The target is a bacterial protein containing an AraC-type arabinose-binding/dimerisation domain, and the sequence shown may be just one domain of it. The site is a patch of beta strands and neighbouring loops, approached by a nanobody mainly through CDR3.

Target: MIKAYKLYTDATGNSKVVKGYVPDRQHLPAHQLEFKETPSPAAYDWHPAPCLQYVLTLSGQLEFTTSAAQVFLLKPGDVLLAADLTGAGHKWRLLDDTPWRRAYIRLHSLEDAGFIEDQEQDPL

Starting nanobody: QVQLQESGGGLVQAGGSLRLSCAASGGTSSLFRMAWFRQAPGKAREFAAGIFWRSGNTDYEDSVKGRFTISRDNAKNTMYLQMNSLKPEDTAVYYCAAQVLDDWSIIDLSKDYYYWGKGTQVTVSS

Modelled complex:
Amino acid sequence: MIKAYKLYTDATGNSKVVKGYVPDRQHLPAHQLEFKETPSPAAYDWHPAPCLQYVLTLSGQLEFTTSAAQVFLLKPGDVLLAADLTGAGHKWRLLDDTPWRRAYIRLHSLEDAGFIEDQEQDPL
Amino acid sequence: QVQLQESGGGLVQAGGSLRLSCAASGGTSSLFRMAWFRQAPGKAREFAAGIFWRSGNTDYEDSVKGRFTISRDNAKNTMYLQMNSLKPEDTAVYYCAAQVLDDWSIIDLSKDYYYWGKGTQVTVSS
């Protein structure tokens, strides 16, 4: 099982994040692959995910904040399922001098993601 | 695990000044927020001042604005509270608090801090 975060929009229109997993050795249907690089320094203010996608971070360390006031880090090797397609969304900032290099893998539907939510979330 | 040690408390006359220190050790590379809370006798513990560790952004409870100044020294992993123009109602136990942001974790900014010092007594006599 590969650790992953999932961003989603709750019933009140707020972006939230949960921890979970992507199954090892499972084929997942996908539509498109895009590689992207953003030089340091960088930040991006409140936005929803532009489409349903996996984000695979190859370099850079980022701080993500959701509109529900949750905070988490993305580091090299981290997997994010971006599914907060509506509402105020999230914002991020690049924390170090290394560019954020990542792959986006666009999915056709949430059912294709294979994401399994962790039964135990962060301690209080 | 982060450990917090307060110092600098004591007895001071009204109008006087004190400087509190909170030294952080263990796991300090993950510090996200630090804060001072205080608890007066018979009252609930209340937020006094906070600082976001990386940005240095600060915030203050209204009753201490202009009199208290929070700061940090990243090299020493130490937070300070400069308390000026002290009043008897500032008498309390002052607690250092911290929140960390580790790998594979999610923090909620609306929730309480996870790590606490033992507190240092500040007594302001009239």

All structures and outcomes here come from computation, and none has been measured. Numbering runs sequentially along each chain, without an antibody scheme. Changes are always in the nanobody, and each mutant is compared with the parent, the best design so far.

At the start, CDR3 residues Leu101, Ile107 and Leu109 gather around the target's Val71, as does CDR1's Phe32. Trp104 and Ile106 lie against the target's Tyr5 and Lys19.

What happens on changing phenylalanine 32 to tyrosine and serine 105 to methionine?

Prediction: The modelled interface improves, and this mutant becomes the parent. Tyr32 rests on the target's Val71 as phenylalanine did. In CDR3, Met105 loses serine's backbone hydrogen bond to the target's Tyr5 and only grazes the surface, while Leu101 slips off the target's Phe72. These contacts do not explain the gain.

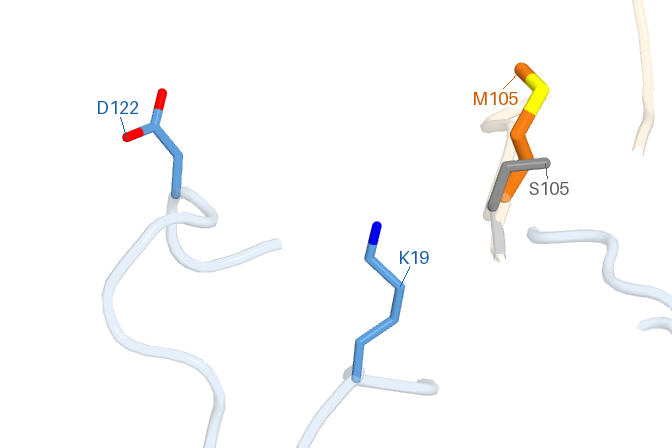
Serine 105 to methionine with target Lys19 and Asp122, showing the old side chain in gray, the new in orange and target residues in blue. Here and below, any dashes link polar atoms that lie close in one sampled model; a bond that most other predictions lack is treated as absent in the text.

What about leucine 101 to threonine with isoleucine 107 to glycine?

Prediction: Computed binding goes down sharply, and the parent stays. Leu101 lay against the target's Leu73, and Ile107 held its Val71 through both backbone and side chain. The mutant has no reliable placement, plausibly because both changes remove hydrophobic bulk and glycine loosens the loop.

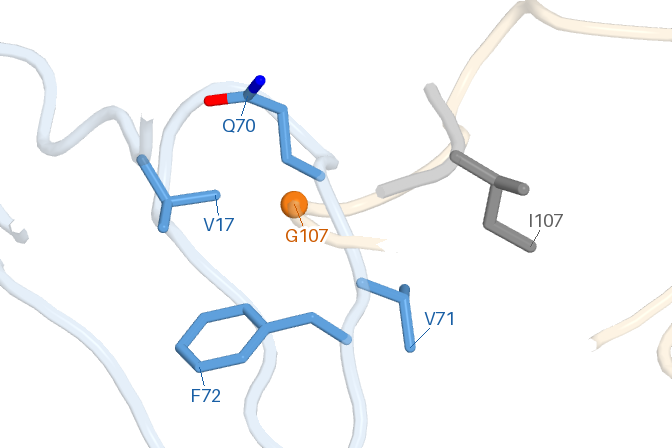
Isoleucine 107 to glycine, overlaid on the parent's pose, with target Val17, Gln70, Val71 and Phe72.

How does tyrosine 32 to leucine fare with tryptophan 104 to phenylalanine?

Prediction: The modelled interface deteriorates, so neither change is kept. Leu32 leaves the target's Val71 and just brushes Glu63. Phe104 gains the target's Ala4 and a backbone hydrogen bond to Lys19, but no longer reaches Tyr21. Either smaller side chain could be responsible.

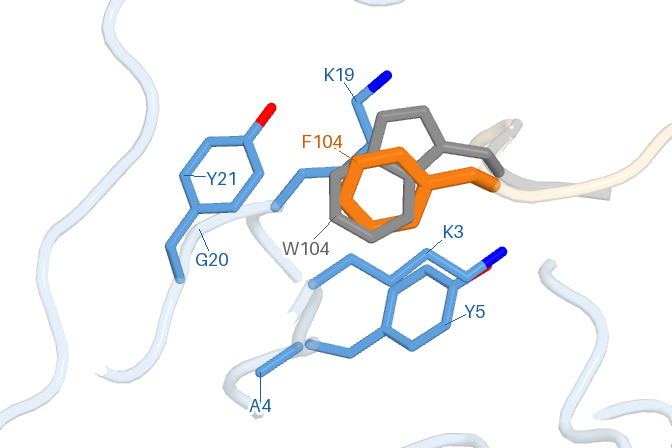
Tryptophan 104 to phenylalanine among target Lys3, Ala4, Tyr5, Lys19, Gly20 and Tyr21.

What follows from tyrosine 32 to serine and leucine 101 to lysine?

Prediction: The pair is predicted to be strongly deleterious and is discarded. The parent's residues cover the target's Val71 and Leu73, whereas the mutant cannot be positioned with confidence. A small polar group and a charge probably suit this greasy patch poorly.

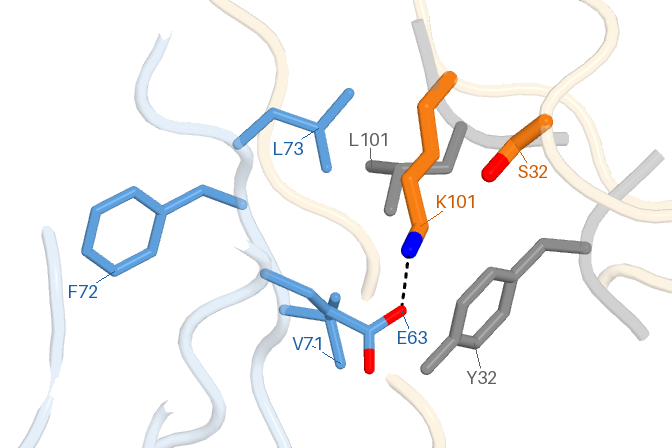
Tyrosine 32 to serine and leucine 101 to lysine with target Glu63, Val71, Phe72 and Leu73.

What is the effect of leucine 31 to isoleucine plus serine 55 to aspartate?

Prediction: The combination is predicted to be neutral, and the parent stands. Neither residue at position 31 in CDR1 touches the target consistently. In CDR2, Asp55 forms a salt bridge with the target's Arg93 where serine had no regular partner, yet the mutant shows no net gain.

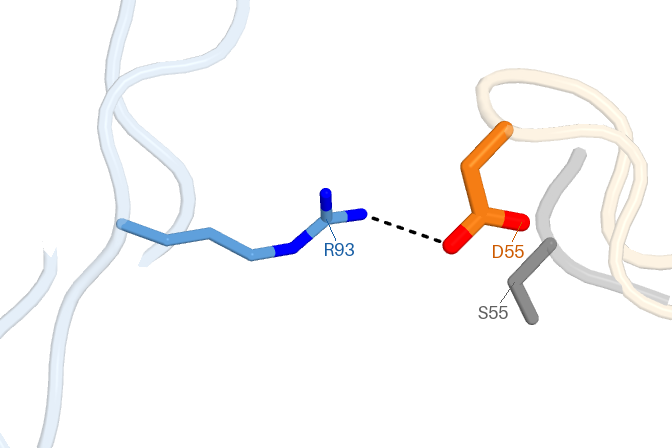
Serine 55 to aspartate beside target Arg93.

And serine 55 to aspartate with tyrosine 113 to phenylalanine?

Prediction: Computed binding goes up, and both changes are carried forward. Asp55 again pairs with the target's Arg93. The nanobody's Arg54 gains a hydrogen bond to the backbone of the target's Leu95, and Ile106 a backbone hydrogen bond to Asp122. Position 113 in CDR3 has no lasting target contact before or after, so any effect may be indirect. Given the previous mutant, the salt bridge alone cannot take the credit.

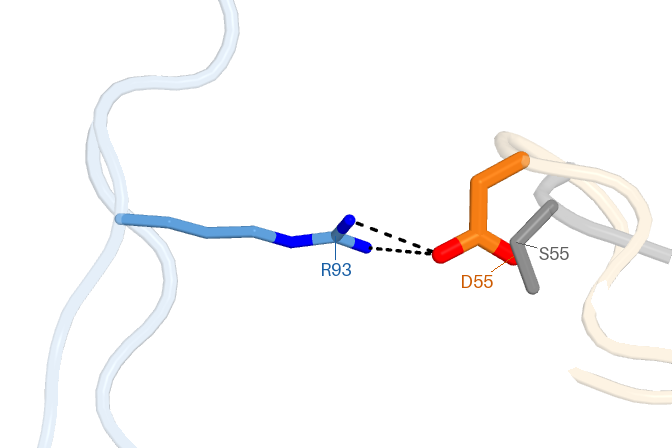
Serine 55 to aspartate with target Arg93.

What comes of tyrosine 32 to glutamine and leucine 101 to glutamine?

Prediction: The modelled interface deteriorates greatly, leaving the parent in place. In this parent, Tyr32 hydrogen-bonds to the target's Glu63 and packs against Glu63 and Val71; Gln32 keeps only the bond. Gln101 bonds to the backbone of the target's Val71 but loses Phe72, and Ile107 stops packing against Val71. Arg54 also comes close to the target's like-charged Arg93. Hydrogen bonds seem a poor replacement for hydrophobic packing here.

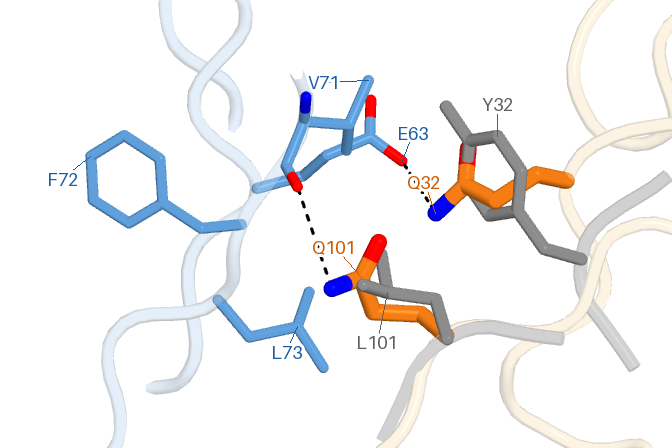
Tyrosine 32 and leucine 101, each to glutamine, with target Glu63, Val71, Phe72 and Leu73.

How about isoleucine 107 to tryptophan and leucine 109 to isoleucine?

Prediction: These changes are predicted to be deleterious and are dropped. Both positions retain their backbone pairing, with the target's Val71 and Ala69 respectively. Ile109 still leans on Val71 but Trp107 does not, suggesting that the large ring fits poorly.

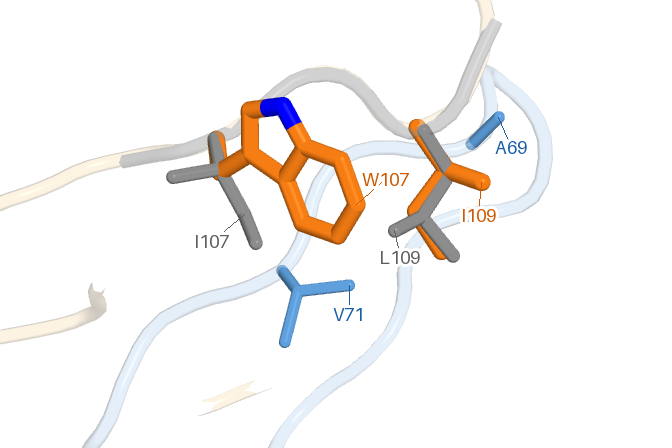
Isoleucine 107 to tryptophan and leucine 109 to isoleucine with target Ala69 and Val71.

What if the changes are leucine 101 to lysine and isoleucine 106 to leucine?

Prediction: Computed binding goes down steeply, and the parent is retained. Leu101 covered the target's Val71, Phe72 and Leu73, while Ile106 nestled among Tyr5, Val17, Val18, Lys19 and Gln70. No dependable pose emerges. Lysine on a hydrophobic patch is again a suspect, though the altered branching at 106 may also matter.

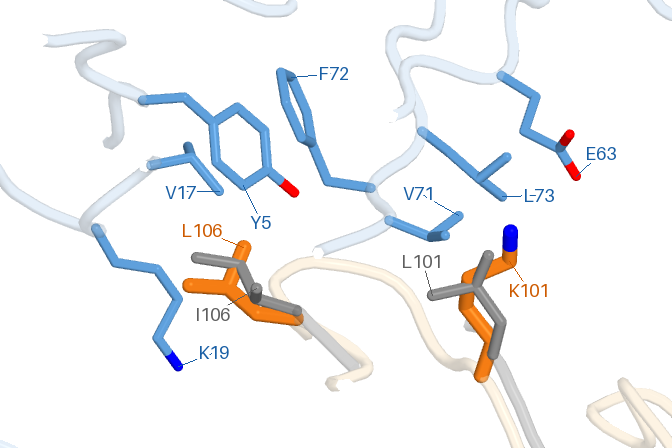
Leucine 101 to lysine and isoleucine 106 to leucine with target Tyr5, Val17, Lys19 and Val71 to Leu73.

What do isoleucine 107 to tyrosine and aspartate 108 to phenylalanine do?

Prediction: The modelled interface deteriorates severely, and the mutant is set aside. Ile107 sat on the target's Val71, and Asp108 skimmed Ala68 to Gln70. Two adjacent rings may crowd this stretch, but the pose is too uncertain to tell.

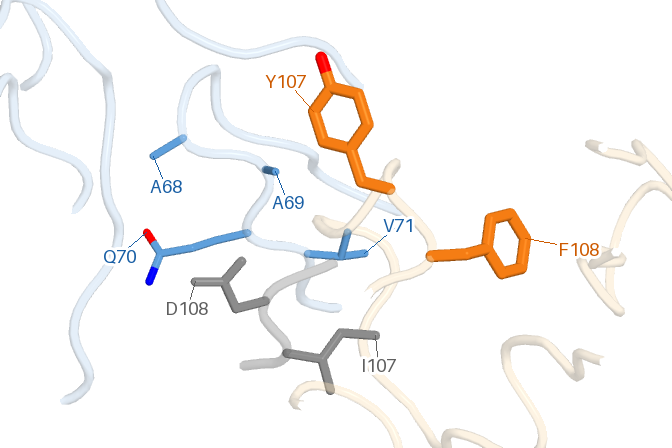
Isoleucine 107 to tyrosine and aspartate 108 to phenylalanine, overlaid on the parent's pose, with target Ala68 to Val71.

What results from tyrosine 32 to phenylalanine and aspartate 55 to asparagine?

Prediction: Computed binding goes down, so the parent remains. Phe32 keeps the target's Val71 but, lacking a hydroxyl, cannot bond to Glu63. Uncharged Asn55 gives up the salt bridge to the target's Arg93, and Arg54 loses its bond to Leu95. These polar links probably help, although their shares cannot be separated.

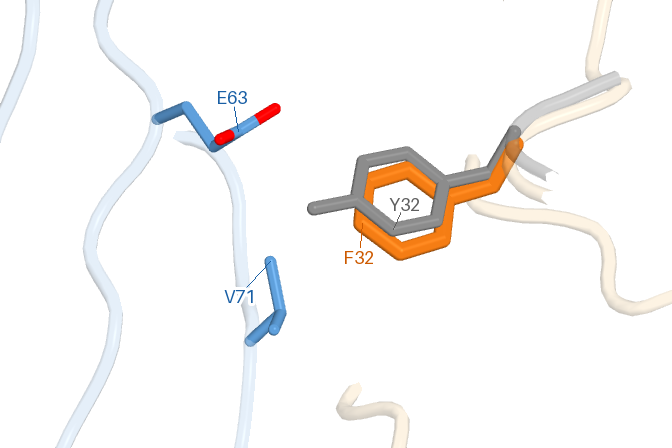
Tyrosine 32 to phenylalanine with target Glu63 and Val71.

How do arginine 54 to isoleucine and tryptophan 104 to asparagine compare?

Prediction: The pair is predicted to be deleterious and is not adopted. Ile54 still touches the target's Leu95, without the hydrogen bond. Asn104 preserves the backbone bonds to the target's Tyr5 and Lys19 but loses all of tryptophan's packing, and Ile106 loses its bond to Asp122. The ring's broad surface may be much of what is missing.

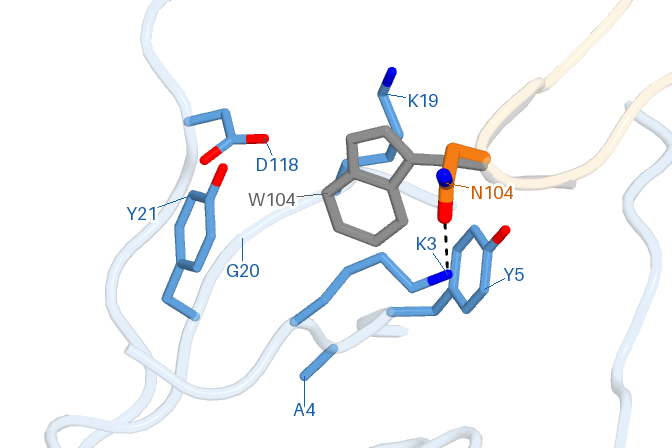
Tryptophan 104 to asparagine with target Lys3, Ala4, Tyr5, Lys19, Gly20 and Tyr21.

What about leucine 31 to isoleucine with aspartate 102 to arginine?

Prediction: The pair is predicted to be beneficial and gives the new parent. Position 31 still has no persistent contact, and Arg102 in CDR3 only grazes the target's Leu73, as aspartate did. The charge reversal might act on the loop or at a distance, but the contacts offer no explanation.

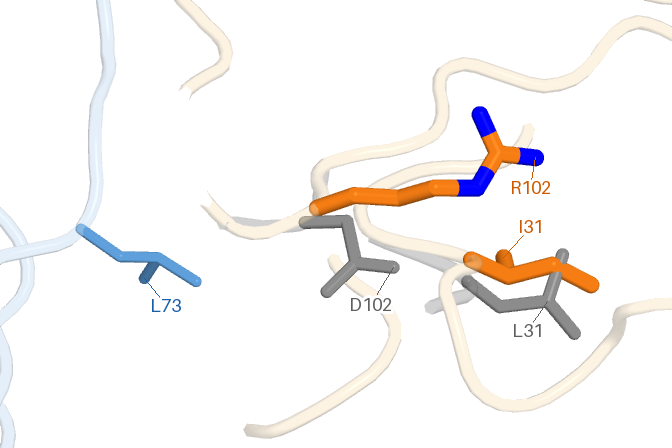
Aspartate 102 to arginine and leucine 31 to isoleucine with target Leu73.

What happens with tryptophan 104 to methionine and isoleucine 107 to tryptophan?

Prediction: Computed binding goes down a long way, and the parent is unchanged. Trp104 spanned the target's Lys3 to Tyr5, Lys19 and Tyr21, and Ile107 fitted against Val71. The mutant finds no convincing pose, perhaps because both anchors are disturbed together.

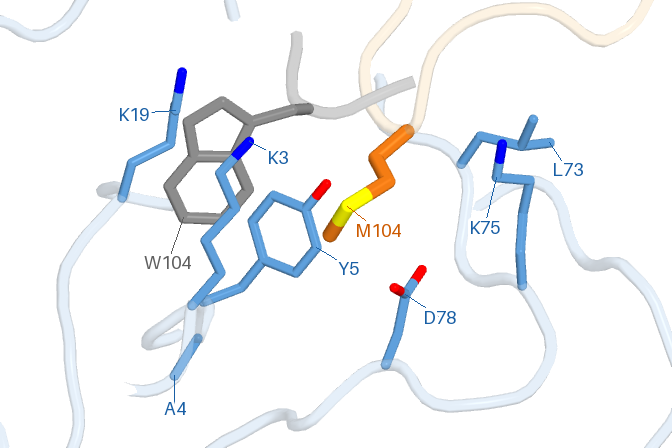
Tryptophan 104 to methionine with target Lys3, Ala4, Tyr5, Lys19, Leu73 and Lys75.

And tryptophan 104 to leucine with tyrosine 114 to tryptophan?

Prediction: The modelled interface deteriorates heavily, and the parent is kept. Leu104 packs only against the target's Lys3 and Tyr5, and loses the backbone bond to Tyr5. Trp114 abandons tyrosine's contact with the target's Leu124, and Leu101 leaves Val71. New links from Arg54 to the target's Gln61 and Asp96 apparently cannot offset the lost packing.

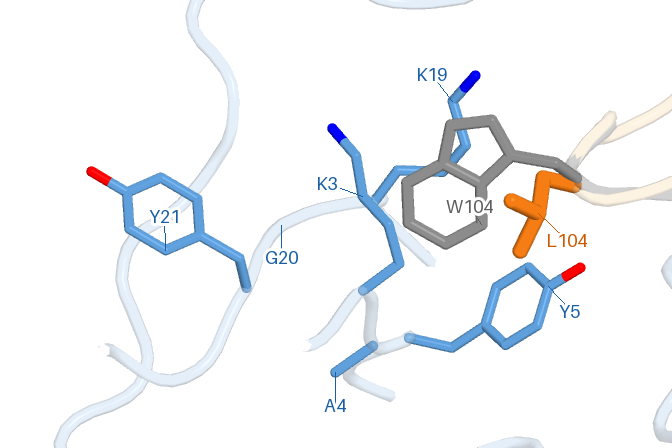
Tryptophan 104 to leucine with target Lys3, Ala4, Tyr5, Lys19, Gly20 and Tyr21.

The best design overall carries Ile31, Tyr32, Asp55, Arg102, Met105 and Phe113. Its modelled interface is confident and greatly improved over the start.

Final nanobody: QVQLQESGGGLVQAGGSLRLSCAASGGTSSIYRMAWFRQAPGKAREFAAGIFWRDGNTDYEDSVKGRFTISRDNAKNTMYLQMNSLKPEDTAVYYCAAQVLRDWMIIDLSKDFYYWGKGTQVTVSS

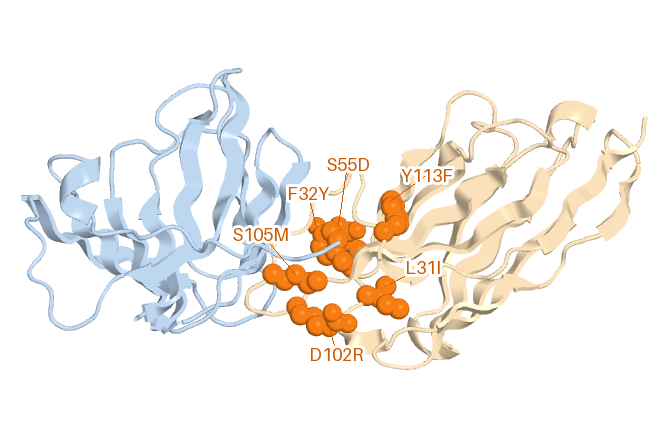
The final complex, with the target pale blue, the nanobody pale orange and side chains that differ from the start as orange spheres.

For this target, the predictions favor a hydrophobic core supplied by CDR3, though every change was tested in a pair. That means leucine at 101 over the target's Val71 to Leu73, tryptophan's broad ring at 104 against Tyr5, Lys19 and Tyr21, and aliphatic side chains at 106, 107 and 109, with 107 and 109 pairing backbone to backbone with the target. Around this core, they favor Tyr32 reaching the target's Glu63 and Val71, Arg54 bonding to Leu95, Asp55 facing Arg93 and Tyr114 resting on Leu124. Asp103, never varied, keeps its salt bridge to the target's Lys75. They disfavor polar or charged residues at 101, smaller side chains at 104, glycine or aromatic rings at 107, and losing the ring at 32.